Antibody swaps against a rhodanese-like domain

The target is a rhodanese-like domain-containing protein from Clostridiaceae: MYKDIDITESIKLIDENKDLIILDVRTEEEYKEDGYIKNAKLIPLGRLLFSIDELDGYEDSPILVYCRRGSRSMQACEILEDNGFTELYNMMGGFSKLVNEGPKELWNK

The starting antibody Fv, with VH and VL each numbered sequentially: VH: EVQLQQSGAELVKPGASVKLSCTASGFNFTLLYVHWVKQRPEKGLEWIGRIYVKRGKLKYDPKFQDKATITADTSSNTAYLQLSSLTSEDTAVYYCAGAYASGLDYWGQGTTLTVSS VL: DIQMTQSPASLSASVGETVTITCRASGNIGEDLAWYQQKQGKSPQLLVYNADDLADGVPSRFSGSGSGTQYSLKINSLQPEDFGSYYCQHGIRGLTTFGGGTKLEIK

Co-folded model of the target and the binder:
């Protein structure tokens, strides 16, 4: 149900979808210290199940999920799928790859 | 203080069924993923399946799909593993394990099942 | 389905030595890999998750590493309490697969 997409596809999704939910599942420390994708909502993976109600109403919205390198966001997609979310994208390579290869204007530090 | 407490050892005959239990205390049980793992004597760990308790979402290893039935009861905070058509190959220790995310953080003590004629 | 090949199957080492246990996946698992220790007669315990994150309370002499299809658990300065069995585990798309295990015996 969720799709793994590369950085190029992720950038295109961000540019073309005003309704896209961008979900950051890294730690608060990573978000604060390493930067984050603009307009990302932070829900760390370890709290995702306990905070799932913060996504109420977005079960059918497109959601791009990312972490540092793609492992935690894959797990987050599985949790979200189990909770009825229907349009999920896992950003392969994560924030690290976006910072190294993507446009600077997509993220804050 | 969190604990997964499993039911006691079982001695059963071939062809029978058995239902093993795993009672959770100190957890938010409805948000728990409960996994079941088989370990035969002197063998490694085999994943059977898991249930996401809140939604009743199940996943099974294909080789256990016709052998095992996983259920959960939120009123008693208990997950169950039912094994059917028992053979000597089902003799093993069975663990329940709990997780809220990846990594099986919490393990029960194991239940020994012996299938003997 | 992803197959996990764990090696070695058994290993003997002395206290104070450094040992490495490996797990190879049949396809890219995106660092979704955990390591468990099981002492004889006891339940498994989580050591490492996400390939390189130590679980709470695990001594720093344990470390995980790897990416793609190749992963390792390293135990520096082996202690008597470290003997037992070690298992890697991968869970992708909701299915969980364990490696075949490594029995670590202390000389």
């Amino acid at each position: 149900m969720y799709k793994d997409i590369d950085i190029t596809e992720s950038i295109k999704l961000i540019d073309e979808n005003k309704d896209l939910i961008i979900l950051d599942v890294r730690t608060e420390e990573e978000y604060k210290e390493d930067g984050y994708i603009k307009n990302a909502k932070l829900i760390p993976l370890g709290r995702l199940l306990f905070s799932i109600d913060e996504l109420d109403g977005y079960e059918d919205s497109p959601i791009l999920v990312y972490c540092r390198r793609g492992s935690r966001s894959m797990q987050a997609c599985e949790i979200l799928e189990d909770n009825g979310f229907t349009e999920l994208y896992n950003m392969m390579g994560g924030f690290s790859k976006l910072v190294n290869e993507g446009p600077k204007e997509l993220w804050n530090k | 203080e969190v604990q997964l407490q499993q039911s006691g050892a079982e001695l059963v005959k071939p062809g029978a069924s058995v239902k093993l239990s795993c009672t959770a205390s100190g957890f938010n049980f409805t948000l728990l993923y409960v996994h079941w793992v088989k370990q035969r004597p002197e063998k490694g760990l085999e994943w059977i399946g898991r249930i996401y308790v809140k939604r009743g979402k199940l996943k099974y290893d294909p080789k256990f799909q016709d052998k095992a039935t996983i259920t959960a009861d939120t009123s008693s905070n208990t997950a169950y593993l039912q094994l059917s058509s028992l053979t000597s190959e089902d003799t093993a220790v069975y663990y329940c394990a709990g997780a809220y995310a990846s990594g099986l953080d919490y393990w029960g003590q194991g239940t020994t099942l012996t299938v003997s004629s | 389905d992803i197959q996990m090949t764990q090696s070695p199957a058994s290993l003997s080492a002395s206290v104070g030595e450094t040992v490495t246990i490996t797990c190879r996946a049949s396809g890219n698992i995106g660092e979704d890999l955990a390591w468990y220790q099981q002492k004889q007669g006891k339940s498994p315990q989580l050591l490492v998750y996400n390939a390189d994150d130590l679980a709470d309370g695990v001594p720093s002499r344990f470390s995980g590493s790897g990416s793609g299809t190749q992963y390792s658990l390293k135990i520096n300065s082996l202690q008597p309490e470290d003997f037992g069995s070690y298992y890697c585990q991968h869970g992708i798309r909701g299915l969980t697969t364990f490696g075949g295990g490594t029995k670590l015996e202390i000389k």

All structures here are computed, and each verdict comes from a prediction of the interface rather than a measurement of affinity.

1. What happens with VH L31F, in CDR-H1? The design ranks worse than the template, which for now is the starting antibody. The leucine rests against F50 on a target helix, while the phenylalanine version yields no reliable model of the complex. Both side chains are hydrophobic, so the trouble may be shape: a rigid ring might not fit where a branched leucine does.

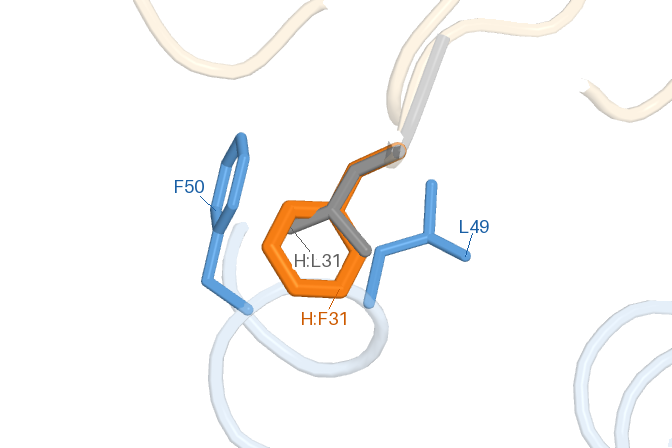
VH L31F beside target L49 and F50, with the old side chain in gray, the new one in orange and target residues in blue. Here and below, any dashes link polar atoms that lie close in one sampled model; a bond that most other predictions lack is treated as absent in the text.

2. How does VH Y100R fare in CDR-H3? It is predicted to be strongly deleterious. The tyrosine lies against target L49 and F50, and with arginine the binding position becomes uncertain. A plausible reading is that this oily patch favors a broad ring over a flexible chain ending in a charge, which is costly to shield from water.

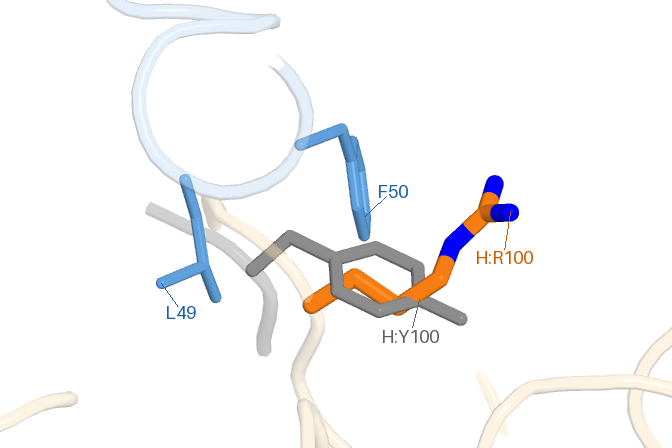
VH Y100R with target L49 and F50.

3. What about a small, uncharged residue there, VH Y100T? This design ranks far worse, and it too lacks a dependable pose. Threonine is probably too short to cover target L49 and F50 as tyrosine does. With the arginine result, this suggests that losing the ring is a problem whether or not a charge comes in.

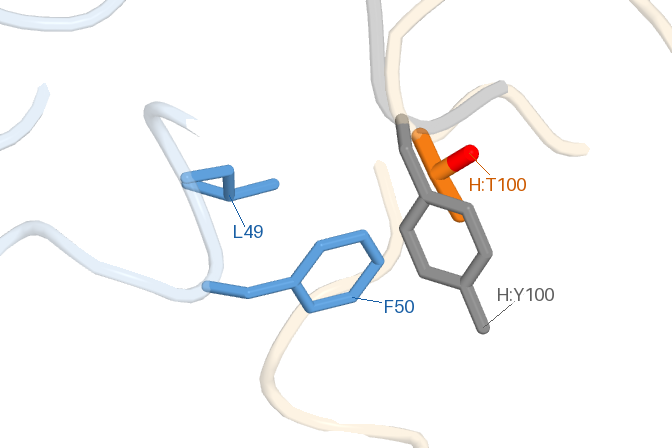
VH Y100T with target L49 and F50.

4. Moving to CDR-H2, what does VH Y52Q do? The swap is predicted to be highly deleterious. Tyrosine contacts target L49, D82 and N83 and hydrogen-bonds to N83, whereas the glutamine design cannot be placed with confidence. Glutamine can form hydrogen bonds too, but it likely lacks the flat, rigid surface needed to bridge these residues.

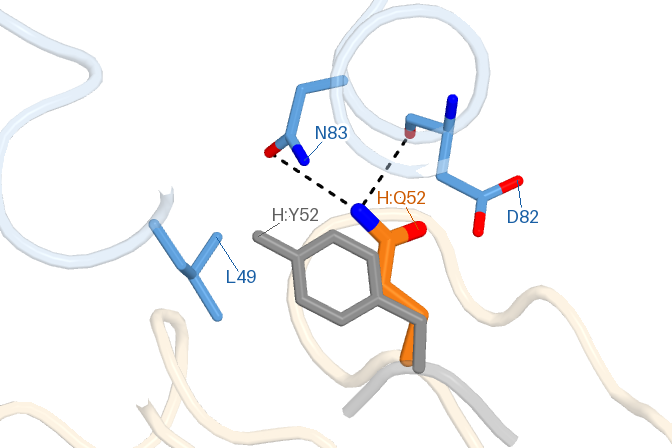
VH Y52Q with target L49, D82 and N83.

5. Back in CDR-H1, how does VH L31H compare with the template? It ranks far worse. The leucine's contact with target F50 gives way to a complex too uncertain to interpret. Neither ring tried here matches leucine, and histidine's polarity may explain why it fares even worse than phenylalanine beside a hydrophobic patch.

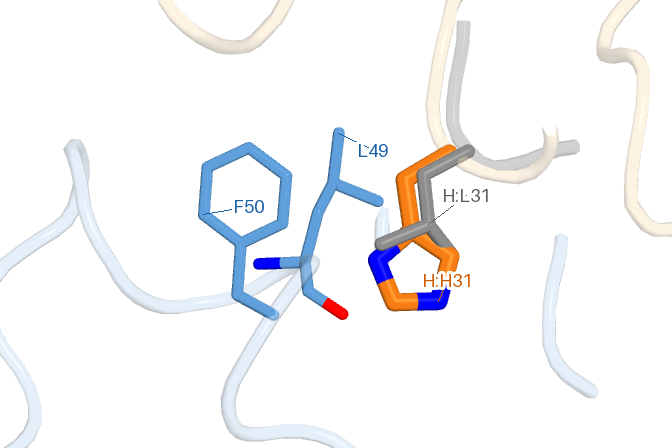
VH L31H with target L49 and F50.

6. What is the effect of VL E31S, in CDR-L1? The prediction is strongly deleterious, with no trustworthy pose. The glutamate residue hydrogen-bonds to target S71 through its own backbone, which serine could do as well, so the contacts do not explain the drop. A larger side chain may help support this loop, but that is conjecture.

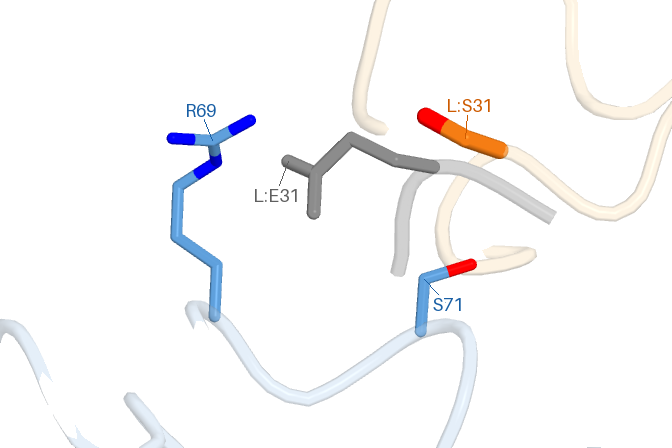
VL E31S with target R69 and S71.

7. What if a single hydroxyl is removed, with VH Y52F? The design ranks worse. Phenylalanine still lies against target L49, D82 and N83, but the hydrogen bond to N83 is gone. Since this loss is milder than glutamine's, the ring appears to hold the arrangement together, with the hydroxyl adding a useful polar link.

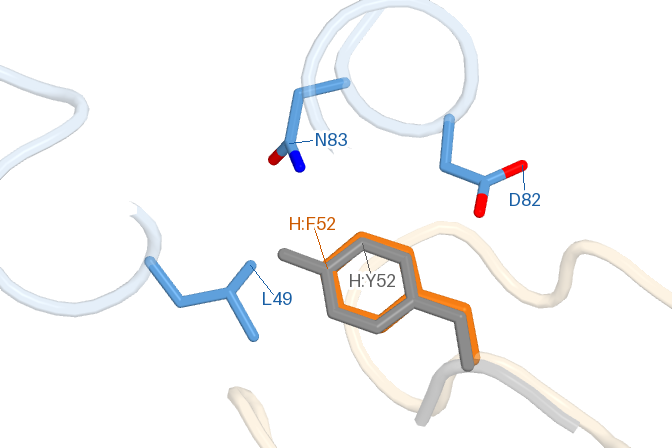
VH Y52F with target L49, D82 and N83.

8. And an acid at that position, VH Y52E? A large fall in rank follows. Tyrosine's contacts with target L49, D82 and N83 give way to an unresolved binding mode. Like glutamine, glutamate removes the ring, and it would also bring a negative charge near target D82, where repulsion could add to the cost.

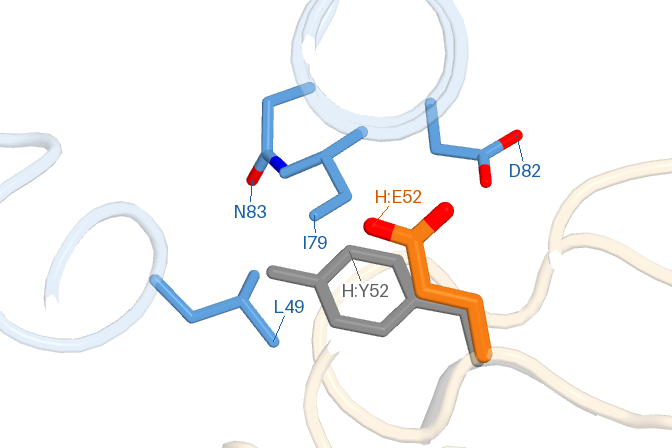
VH Y52E laid onto the earlier design's pose, with target L49, I79, D82 and N83.

9. How does CDR-H3 respond to VH S102K? The design ranks far below the template. The serine's backbone hydrogen-bonds to target Q75, and the lysine version has no convincing placement. A backbone bond requires a close approach, so a long, charged side chain may simply have too little room.

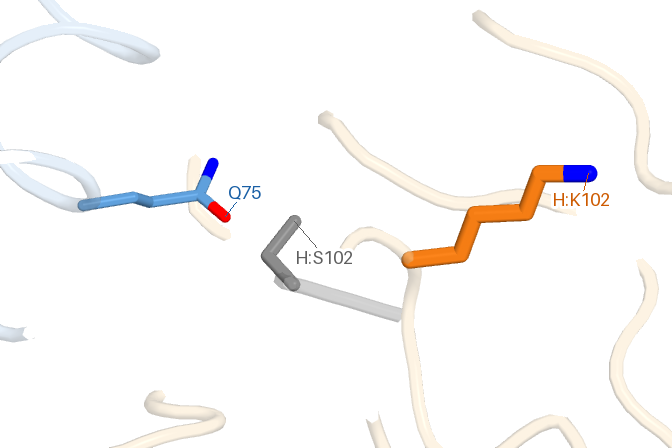
VH S102K with target Q75.

10. What comes of VL G91S, in CDR-L3? It is predicted to be beneficial, and this design becomes the template. The glycine only grazes target E78, and the serine makes no consistent contact with the target, so direct interactions do not account for the gain. Serine allows fewer backbone shapes than glycine and might steady the loop.

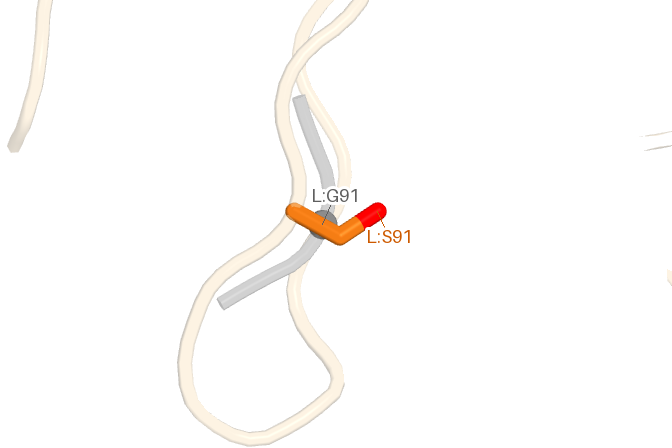
VL G91S, with no target residue close enough to be drawn.

11. Does lengthening an amide in CDR-L2, VL N50Q, change anything? The swap is predicted to be neutral, so the template keeps asparagine. Asparagine hydrogen-bonds to target Q75, while glutamine bonds to target S71 and leans on R72. This polar stretch offers several partners, and the new contacts seem to be an even trade for the old.

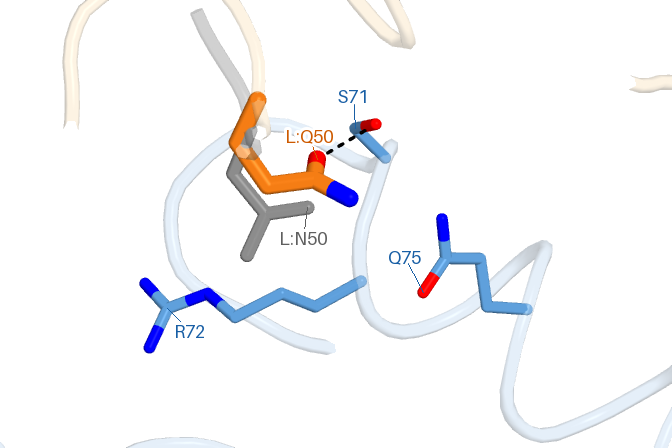
VL N50Q with target S71, R72 and Q75.

12. What does VL G30R do in CDR-L1? The design ranks better and is the next template, carrying VL G91S with it. The glycine had only brushed target S71. Arginine forms a salt bridge with D4 on a target strand, lies along target M74 and hydrogen-bonds to S71 through its backbone. Both parts of the side chain seem useful: the charged tip reaches an acid, and the hydrocarbon stem suits methionine.

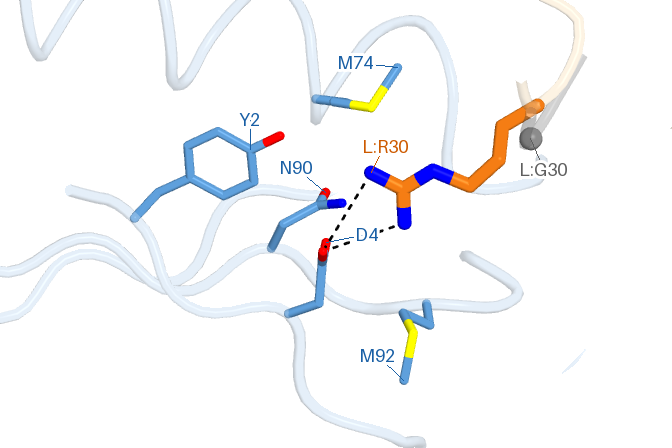
VL G30R with target Y2, D4, M74, N90 and M92.

13. What about a proline in CDR-H1, VH T30P? The ranking is essentially unchanged, and the swap is not carried forward. Neither threonine nor proline keeps up any contact with the target. The loop apparently tolerates proline's constrained backbone without profiting from it.

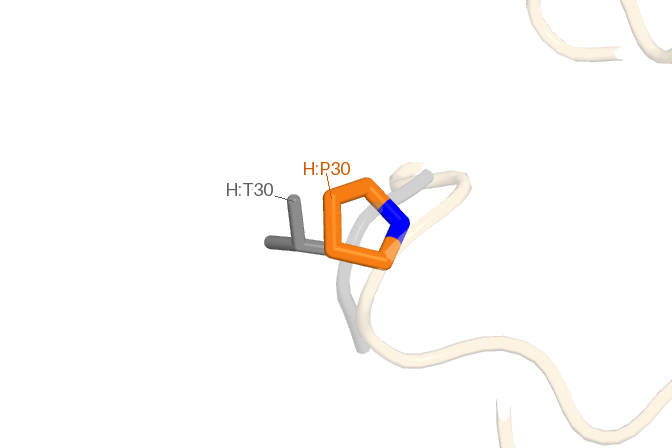
VH T30P, with no target residue near enough to be shown.

14. How does VL E31Y fare next to the new arginine? It is predicted to be beneficial and joins the template. Glutamate by now makes only glancing contact with target S71, whereas tyrosine settles against target R69. Aromatic rings often pair well with arginine, and serine, tried on the starting antibody, offers no such surface. The surrounding interface shifts too: VH A101 meets target L45, and VL N50 gains hydrogen bonds to target S71 and, through its backbone, R69. Meanwhile VL R30 loses its backbone bond to S71, and VL D32 no longer rests on target Q75. The gain may reflect this whole adjustment.

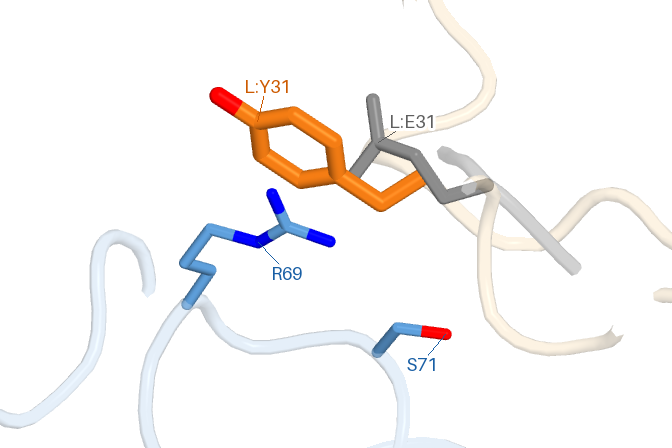
VL E31Y with target R69 and S71.

15. What does VH Y100T do on this updated template? It ranks worse, a smaller setback than on the starting antibody. This time the pose can be read: where tyrosine covers target L49 and F50, threonine only skims L49 and I79. VH F27 moves into contact with F50, evidently without making up the loss. The revised VL may be helping to hold the complex in place.

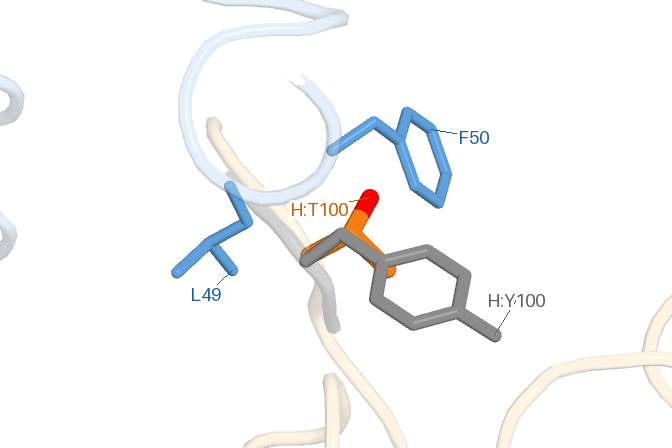
VH Y100T with target L49 and F50.

16. What happens with VH Y33I, in CDR-H1? The swap is predicted to be severely deleterious and is left out. Tyrosine sits against target L49 and D82 and hydrogen-bonds to D82, while isoleucine leaves the pose in doubt. Isoleucine is hydrophobic but lacks both the ring and the hydroxyl, and this design cannot tell us which matters more.

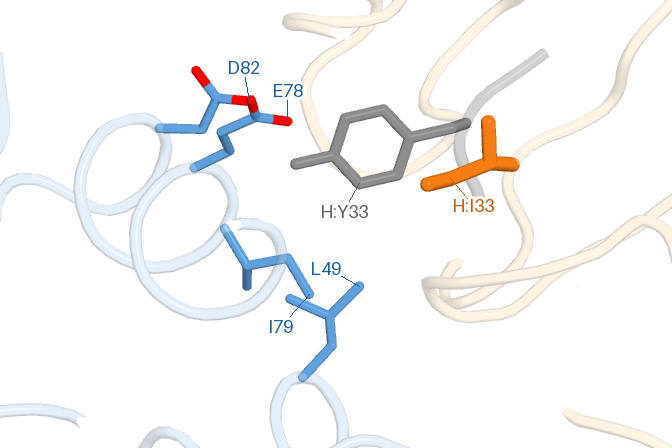
VH Y33I with target L49, E78, I79 and D82.

The best design combines VL G91S, G30R and E31Y with an unchanged VH. It ranks far better than the start, and its interface is predicted with confidence.

Its sequence: VH: EVQLQQSGAELVKPGASVKLSCTASGFNFTLLYVHWVKQRPEKGLEWIGRIYVKRGKLKYDPKFQDKATITADTSSNTAYLQLSSLTSEDTAVYYCAGAYASGLDYWGQGTTLTVSS VL: DIQMTQSPASLSASVGETVTITCRASGNIRYDLAWYQQKQGKSPQLLVYNADDLADGVPSRFSGSGSGTQYSLKINSLQPEDFGSYYCQHSIRGLTTFGGGTKLEIK

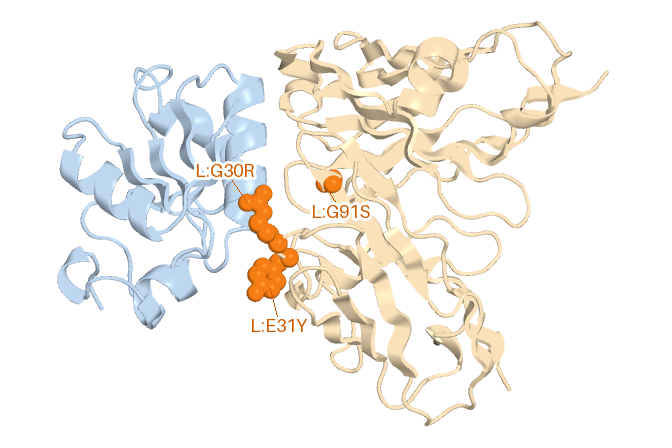
The final complex, with the target in pale blue, the antibody in pale orange and side chains that differ from the start as orange spheres.

So what does this target want? The predictions favor hydrophobic cover over target L49 and F50, from leucine at VH 31 and tyrosine at VH 100. Where that patch meets target D82 and N83, they favor tyrosines at VH 33 and 52, which combine a ring with a hydrogen bond. In the model, VH R50 adds a salt bridge to D82, and VH R55 bonds to the backbone of N83. A small serine at VH 102 suits the close approach to target Q75.

On the VL side, the predictions favor arginine at 30 for target D4 and M74, tyrosine at 31 for target R69, and serine over glycine at 91, probably for indirect reasons. Either amide serves at VL 50, near target S71 and Q75. The final model also pairs VL D52 with target R68 and R69, and VL R93 with target M1, Y2 and E78, though neither position was varied.

The predictions argue against replacing any of the three interface tyrosines in VH, especially with a non-aromatic residue. They also disfavor phenylalanine or histidine at VH 31, lysine at VH 102 and serine at VL 31.